The binder covered a stretch of bacterial tRNA-specific adenosine deaminase made up of one face of a helix near the N-terminus, the edge of a neighboring strand and the end of another helix. Nonpolar side chains lay there among charged groups and exposed backbone.

Target sequence: MLPSEDEEFMRLALAQARLAGQAGEVPVGCVIVSEGQVIAGGYNRPISRQDPTAHAEIEALRAAGRILGNYRLGGCTLYVTLEPCAMCTGAMVHARIARLVYGAADPKAGAAGSVFELARSPALNHRIDVSGGVLAGECRELLQGFFRERR

The starting design was a helical minibinder of 92 residues: QEDEEVAEAANLFYILLYRYSRSRSKRRRYRYALRMMKVYRRFEKRRQRREAGDEFLKYMRRTLRKMFENDDEEFKELLEEMEEEEEEEKKQ

Co-folded model of the target and the binder:
């Protein structure tokens, strides 16, 4: 059995997350896919950037915008290892991201179903197609391992 | 910082692949493919010691193989020439 395309891209997001962990950041990673190909990646780095908005998704969205020459990223799928918070989900709505795929749910801050439903909210002018749970166990273990080591 | 270098190399590979796929000219596709091969070889030569680097190497290797399988004979000759050049450089 071949891994699904979503699993393949989530593994690249996990690789980004591991870069964050190696740099001492909470290990969250992201890749953005257009027409079946990765066009940008990013990893969580608010400490090293001294920037509270430097989440994996924001870093990847900025990179994708530069590559496409457009802040609207219609047709793109965003893969992230942890369910995005309200800030990042709002950024995806502004970017017109077509599909969000996340790994581990975030019961404390998740805005794609756990705490808030911003990604699919009918109150907003754009809705995102959401799939969660892709490689969730691996995504969760990476986070748990990071916090275990830093206690 | 090595983590930034790995991320930058990965992003460069992604950018090159995107531009390769949008190119209608065989010559432009050829140049992008050459640059992608250089990114891959530099990454492999550095002897990746981190798990994140291993995943990027796997992705790059798989992507380049797909390009080889999906393109014409000219592309296969390019890959063979690049491999020959690499072998000759090792003899120095």
């Amino acid at each position: 059995m071949l891994p699904s395309e979503d699993e393949e891209f989530m593994r690249l997001a996990l690789a980004q997350a591991r870069l964050a962990g190696q740099a001492g950041e909470v290990p969250v990673g992201c890749v953005i896919v257009s027409e079946g190909q990765v066009i940008a990646g990013g990893y969580n780095r608010p400490i090293s950037r001294q920037d509270p908005t430097a989440h994996a998704e924001i870093e990847a969205l900025r990179a994708a915008g530069r590559i496409l020459g457009n802040y609207r990223l219609g047709g793109c799928t965003l893969y992230v290892t942890l369910e995005p918070c309200a800030m990042c989900t709002g950024a995806m709505v502004h970017a017109r991201i077509a599909r969000l795929v996340y790994g581990a749910a975030d019961p404390k801050a998740g805005a794609a179903g756990s705490v808030f439903e911003l990604a699919r909210s009918p109150a907003l002018n754009h809705r995102i197609d959401v799939s969660g749970g892709v490689l969730a166990g691996e995504c969760r273990e990476l986070l748990q391992g990071f916090f275990r080591e830093r206690r | 910082q090595e983590d930034e270098e790995v991320a930058e190399a990965a992003n460069l590979f992604y950018i090159l692949l995107y531009r390769y796929s949008r190119s209608r000219s065989k010559r432009r596709r050829y140049r992008y493919a050459l640059r992608m091969m250089k990114v891959y070889r530099r990454f492999e030569k550095r002897r990746q010691r981190r798990e994140a680097g291993d995943e990027f190497l796997k992705y790059m290797r798989r992507t380049l193989r797909k390009m080889f399988e999906n393109d014409d004979e000219e592309f296969k000759e390019l890959l063979e020439e690049m491999e020959e050049e690499e072998e000759e450089e090792k003899k120095q």

Binder helix 1 ran along target residues Q37 to Y43 and reached L19, R45, I67 and L68. Binder helix 3 lay against the target helix carrying L12, A15, Q16 and L19. All structures and binding outcomes here were computed, and none was measured. Each mutant was built on, and compared with, the best design up to that point, called the current lead.

## Mutant 1: Y14F+S21N

In binder helix 1, Y14 rested on the target strand at V38, I39 and A40, and S21 hydrogen-bonded to target Q37. Predicted affinity was higher with Y14F+S21N, and this mutant became the current lead.

Both new side chains kept those contacts. Elsewhere, binder Y59 gained a hydrogen bond to the backbone of target V38, while binder R50 lost one to target Q22. Shedding the tyrosine hydroxyl may have suited the nonpolar strand surface, though neither change was tested alone.

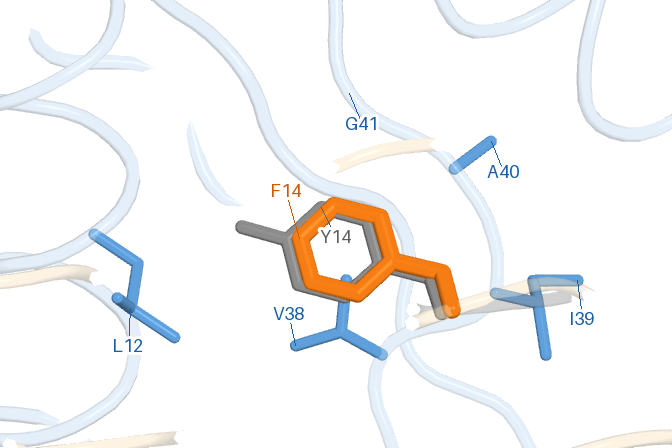
Y14F beside target V38, I39 and A40, with the old side chain in gray, the new one in orange and target residues in blue. Throughout, dashed lines are the polar contacts of just the one model drawn; the discussion ignores those that don't recur across predictions.

## Mutant 2: L12E+F56I

Binder L12, in helix 1, had no steady contact with the target, whereas F56, in helix 3, spanned target L12, A15, Q16 and L19. L12E+F56I was a poorer predicted binder.

Binder E12 also stayed clear of the interface, and I56 reached only target A15. The smaller, branched side chain probably could not cover the same surface as the ring, although the glutamate might also have affected the binder's fold.

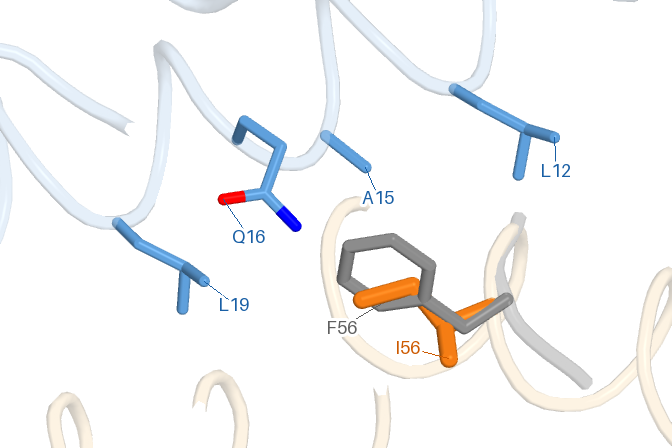
F56I with target L12, A15, Q16 and L19.

## Mutant 3: I15D+Y18K

Binder I15 lay against target I67, and Y18, a turn further along helix 1, against I67 and L68. With I15D+Y18K, predicted binding was far weaker.

The mutant could not be placed reliably on the target. Both changes put charges against a hydrophobic patch, where the cost of stripping away their water would probably go unrepaid.

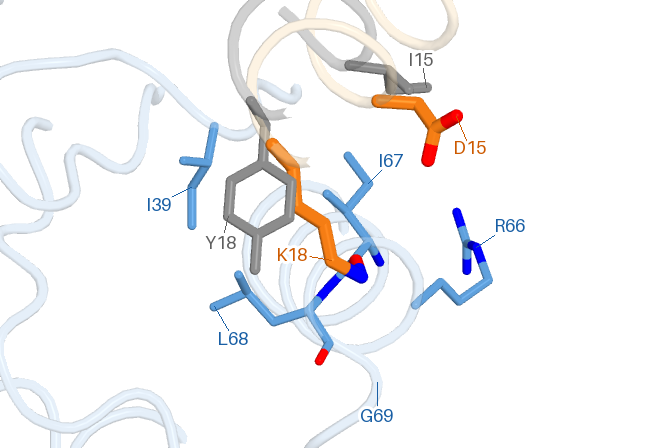
I15D and Y18K near target I39, I67 and L68.

## Mutant 4: Q48K+F56M

Q48 sat in a binder loop without a lasting target contact, and F56 covered the target helix from L12 to L19. Q48K+F56M was expected to reduce affinity sharply.

K48 found no partner, and M56 retained only target L12. Binder D3 also lost its contacts with target L19 and Y43. Flexible methionine may have been a poor substitute for a broad ring, but the contacts did not clearly explain so large a drop.

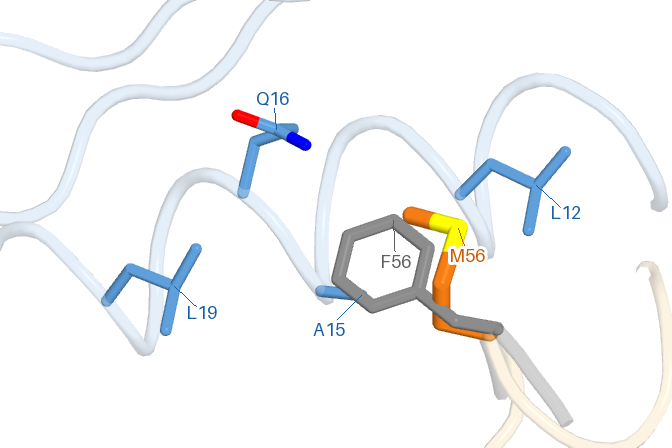
F56M with target L12, A15, Q16 and L19.

## Mutant 5: E4N+F56Y

Binder E4, early in helix 1, formed a salt bridge with target R45, while F56 occupied its patch on the target helix. Predicted affinity was lower for E4N+F56Y.

N4 hydrogen-bonded to target Y43 instead, and binder D3 lost its own bond to that residue. Y56 kept target L12, A15 and Q16 and added a hydrogen bond to Q16, but no longer reached L19. The new polar contacts apparently did not make up for the lost charge pair and nonpolar contact.

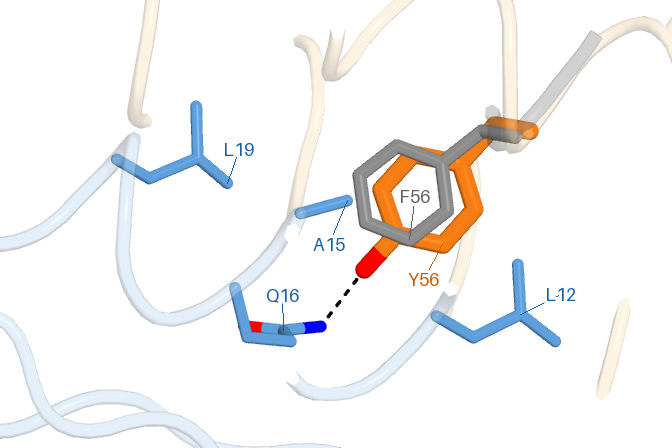
F56Y with target L12, A15, Q16 and L19.

## Mutant 6: V6L+E55A

V6 in binder helix 1 touched target L19, and E55 in helix 3 leaned on target R11. V6L+E55A gave weaker predicted binding.

L6 only grazed target L19, and A55 only brushed R11, L12 and A15. Binder F56 also lost touch with L19. Leucine may have fitted less well than compact valine, and alanine was probably too short to replace glutamate.

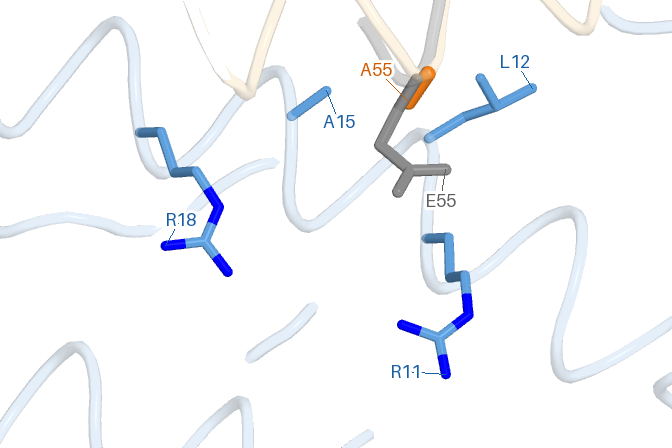
E55A with target R11, L12, A15 and R18.

## Mutant 7: D3Y+Y59M

Binder D3 contacted target L19 and hydrogen-bonded to Y43. Y59, in binder helix 3, rested on target L12 and V38 and hydrogen-bonded to the V38 backbone. D3Y+Y59M was a much poorer predicted binder.

No dependable bound structure emerged. Methionine lacked the ring and hydroxyl that had linked the target's helix and strand, and tyrosine may have been too bulky at position 3. Either could have been responsible.

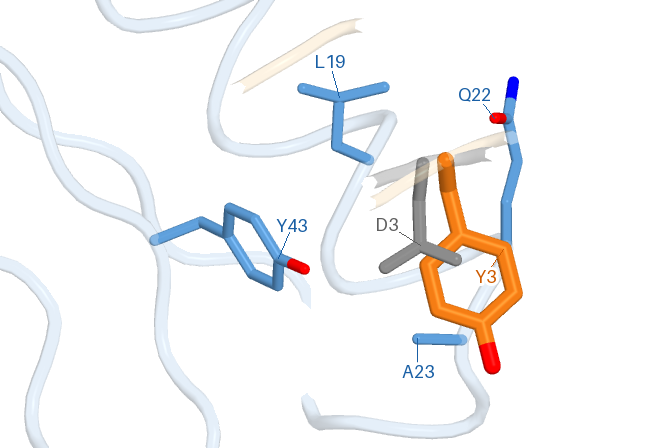
D3Y near target L19, Q22, A23 and Y43.

## Mutant 8: E4R+F14L

Binder E4 paired with target R45, and F14 covered target V38, I39 and A40. Predicted affinity was far lower with E4R+F14L.

The binding position became uncertain. Arginine would have faced a like charge at target R45, and leucine offered less flat surface to the strand, so both changes plausibly contributed.

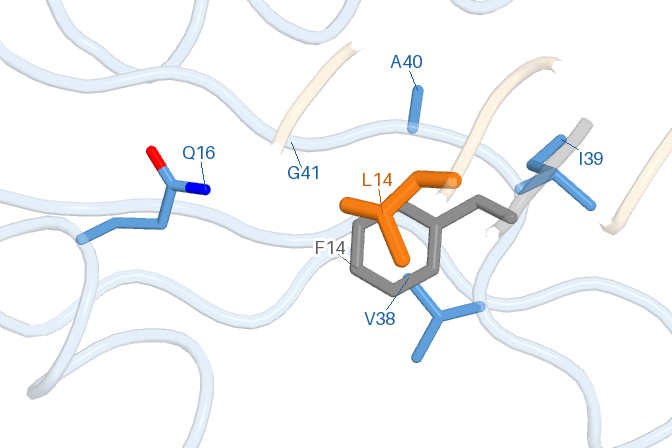
F14L beside target V38, I39, A40 and G41.

## Mutant 9: E4K+A52F

Alongside E4, the partner of target R45, this mutant altered A52, which sat early in binder helix 3 and lightly touched target A15, R18, L19 and Q22. E4K+A52F was expected to reduce affinity.

K4 brought a positive charge close to target R45, probably turning attraction into repulsion. F52 settled on target L19, but binder F56 lost that contact, so the added ring may simply have displaced an existing one.

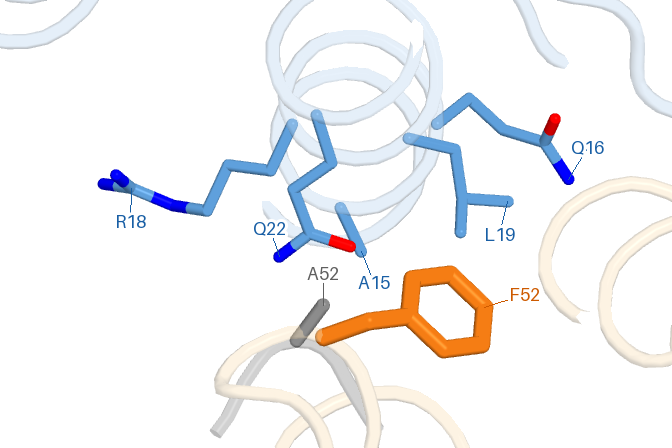
A52F with target A15, R18, L19 and Q22.

## Mutant 10: F14H+E55F

Binder F14 lay on the target strand from V38 to A40, and E55 against target R11. Predicted binding was much weaker for F14H+E55F.

The complex could not be modelled with confidence. Histidine, though aromatic, was smaller and more polar than phenylalanine and probably matched the strand poorly. A bulky hydrophobic group beside target R11 may have added to the loss.

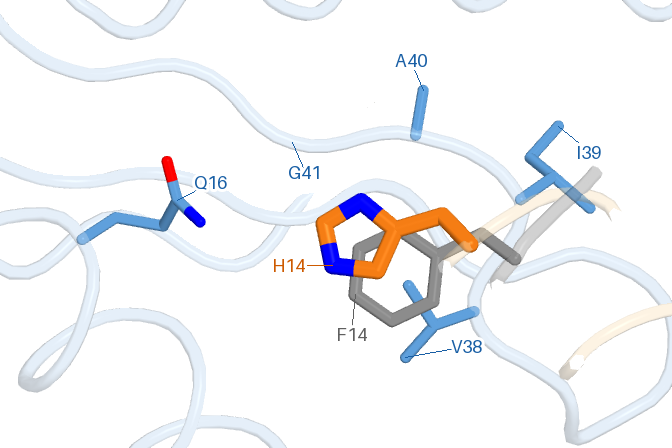
F14H beside target V38, I39, A40 and G41.

## Mutant 11: F56W+R62G

In binder helix 3, F56 contacted target L12, A15, Q16 and L19, and R62 formed a salt bridge with target E8. F56W+R62G was expected to reduce affinity greatly.

No convincing binding arrangement was found. Tryptophan may have overfilled the site, while glycine removed the charge pair and could have loosened the helix.

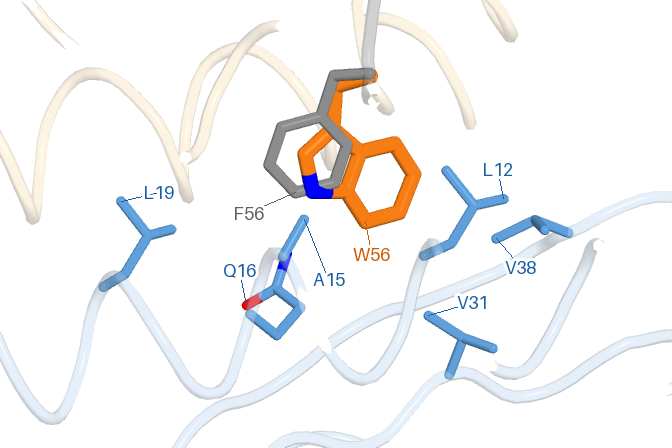
F56W among target L12, A15, Q16, L19 and V38.

## Mutant 12: N11Q+R50N

Binder N11, in helix 1, made only slight contact with target G41, and the loop residue R50 had no stable partner on the target. N11Q+R50N was a better predicted binder and took over as the current lead.

Q11 hydrogen-bonded to the backbone of target I39 and G41, while N50 just skimmed target Q22. Glutamine's extra methylene probably brought its amide within better reach of the strand edge, although a contribution from R50N could not be excluded.

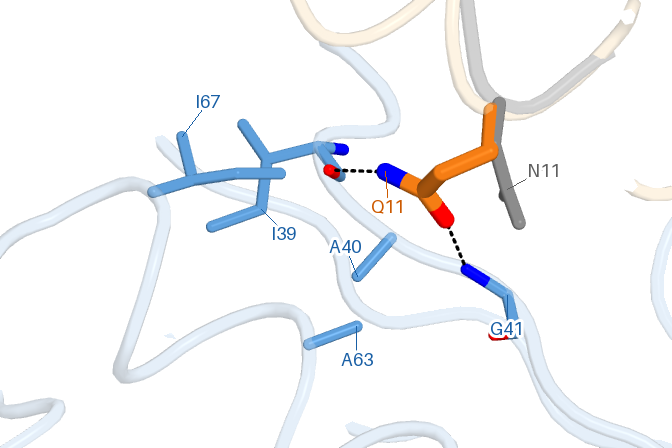
N11Q with target I39, A40 and G41.

## Mutant 13: D3P+A10I

Binder D3 touched target L19 and Y43, with a hydrogen bond to the latter, while A10, further along helix 1, had no regular target contact. D3P+A10I was expected to enhance affinity, and it became the current lead.

P3 nestled against target L19, Q22 and A23, and I10 made a glancing contact with Q16. Proline is well tolerated in the first turn of a helix, and its compact nonpolar ring may have been worth more than the lost hydrogen bond. The share due to A10I remained unknown.

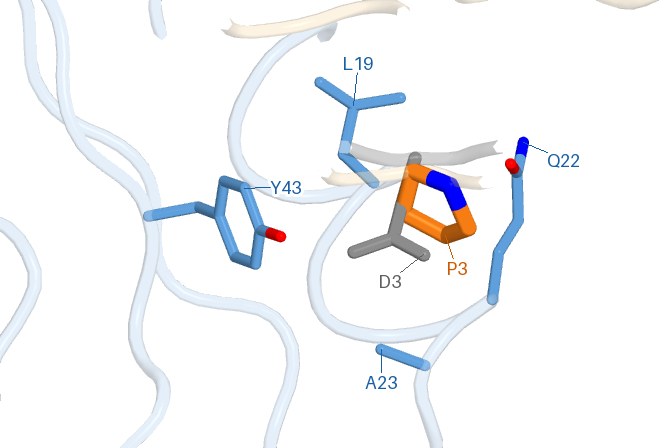
D3P near target L19, Q22, A23 and Y43.

## Mutant 14: Y30L+E55P

Y30, in binder helix 2, made no consistent contact with the target, and E55 now rested on target R11 and A15. Predicted affinity was lower with Y30L+E55P.

L30 likewise stayed off the target, and P55 kept only A15. Binder E51 lost its salt bridge to target R18, and A52 lost A15, although R62 regained its bridge to target E8. Proline just beyond the first turn may have distorted the start of helix 3.

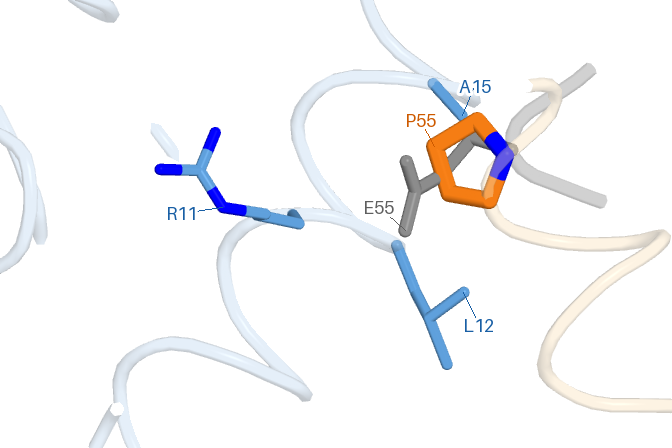
E55P with target R11, L12 and A15.

## Mutant 15: Y18H+F56V

Binder Y18 covered target I67 and L68, and F56 still spanned target L12, A15, Q16 and L19. For Y18H+F56V, predicted binding was weaker.

H18 touched target I39 and I67 but not L68, and V56 kept only a faint contact with A15. Both smaller side chains probably left nonpolar surface uncovered, which a new hydrogen bond from binder Q48 to target Q22 did not offset.

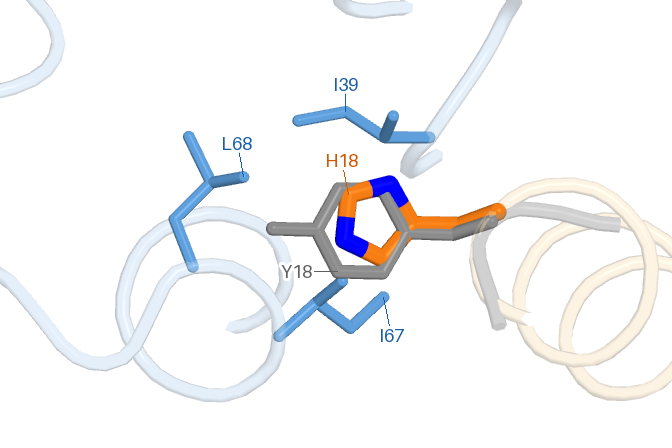
Y18H with target I39, I67 and L68.

## What this target wants from a binder

The best design was mutant 13, which carried D3P+A10I+N11Q+Y14F+S21N+R50N. It had a confidently modelled interface and far higher predicted affinity than the starting design.

Final sequence: QEPEEVAEAIQLFFILLYRYNRSRSKRRRYRYALRMMKVYRRFEKRRQRNEAGDEFLKYMRRTLRKMFENDDEEFKELLEEMEEEEEEEKKQ

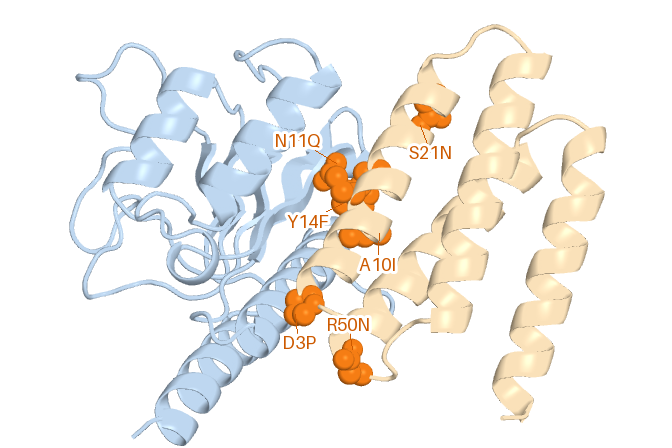
The final complex, with the target in pale blue, the binder in pale orange and side chains that differ from the start as orange spheres.

Because changes came in pairs, preferences at single positions were inferences. Along binder helix 1, the predictions favored phenylalanine at 14 over target V38 to A40, glutamine at 11 for the backbone of I39 and G41, and I15 and Y18 against the I67 and L68 patch. Near the tip, they favored compact nonpolar residues, P3 and V6, beside target L19, and glutamate at 4 opposite R45.

In binder helix 3, the predictions favored phenylalanine at 56, since mutants carrying isoleucine, methionine, tyrosine, tryptophan or valine there all fared worse. They also favored keeping Y59 across target L12 and V38, and glutamates at 51 and 55 beside target R18 and R11.

The predictions argued against charges on the I67 and L68 patch, positive residues facing target R45, smaller or polar substitutes for binder F14, and proline or glycine within helix 3.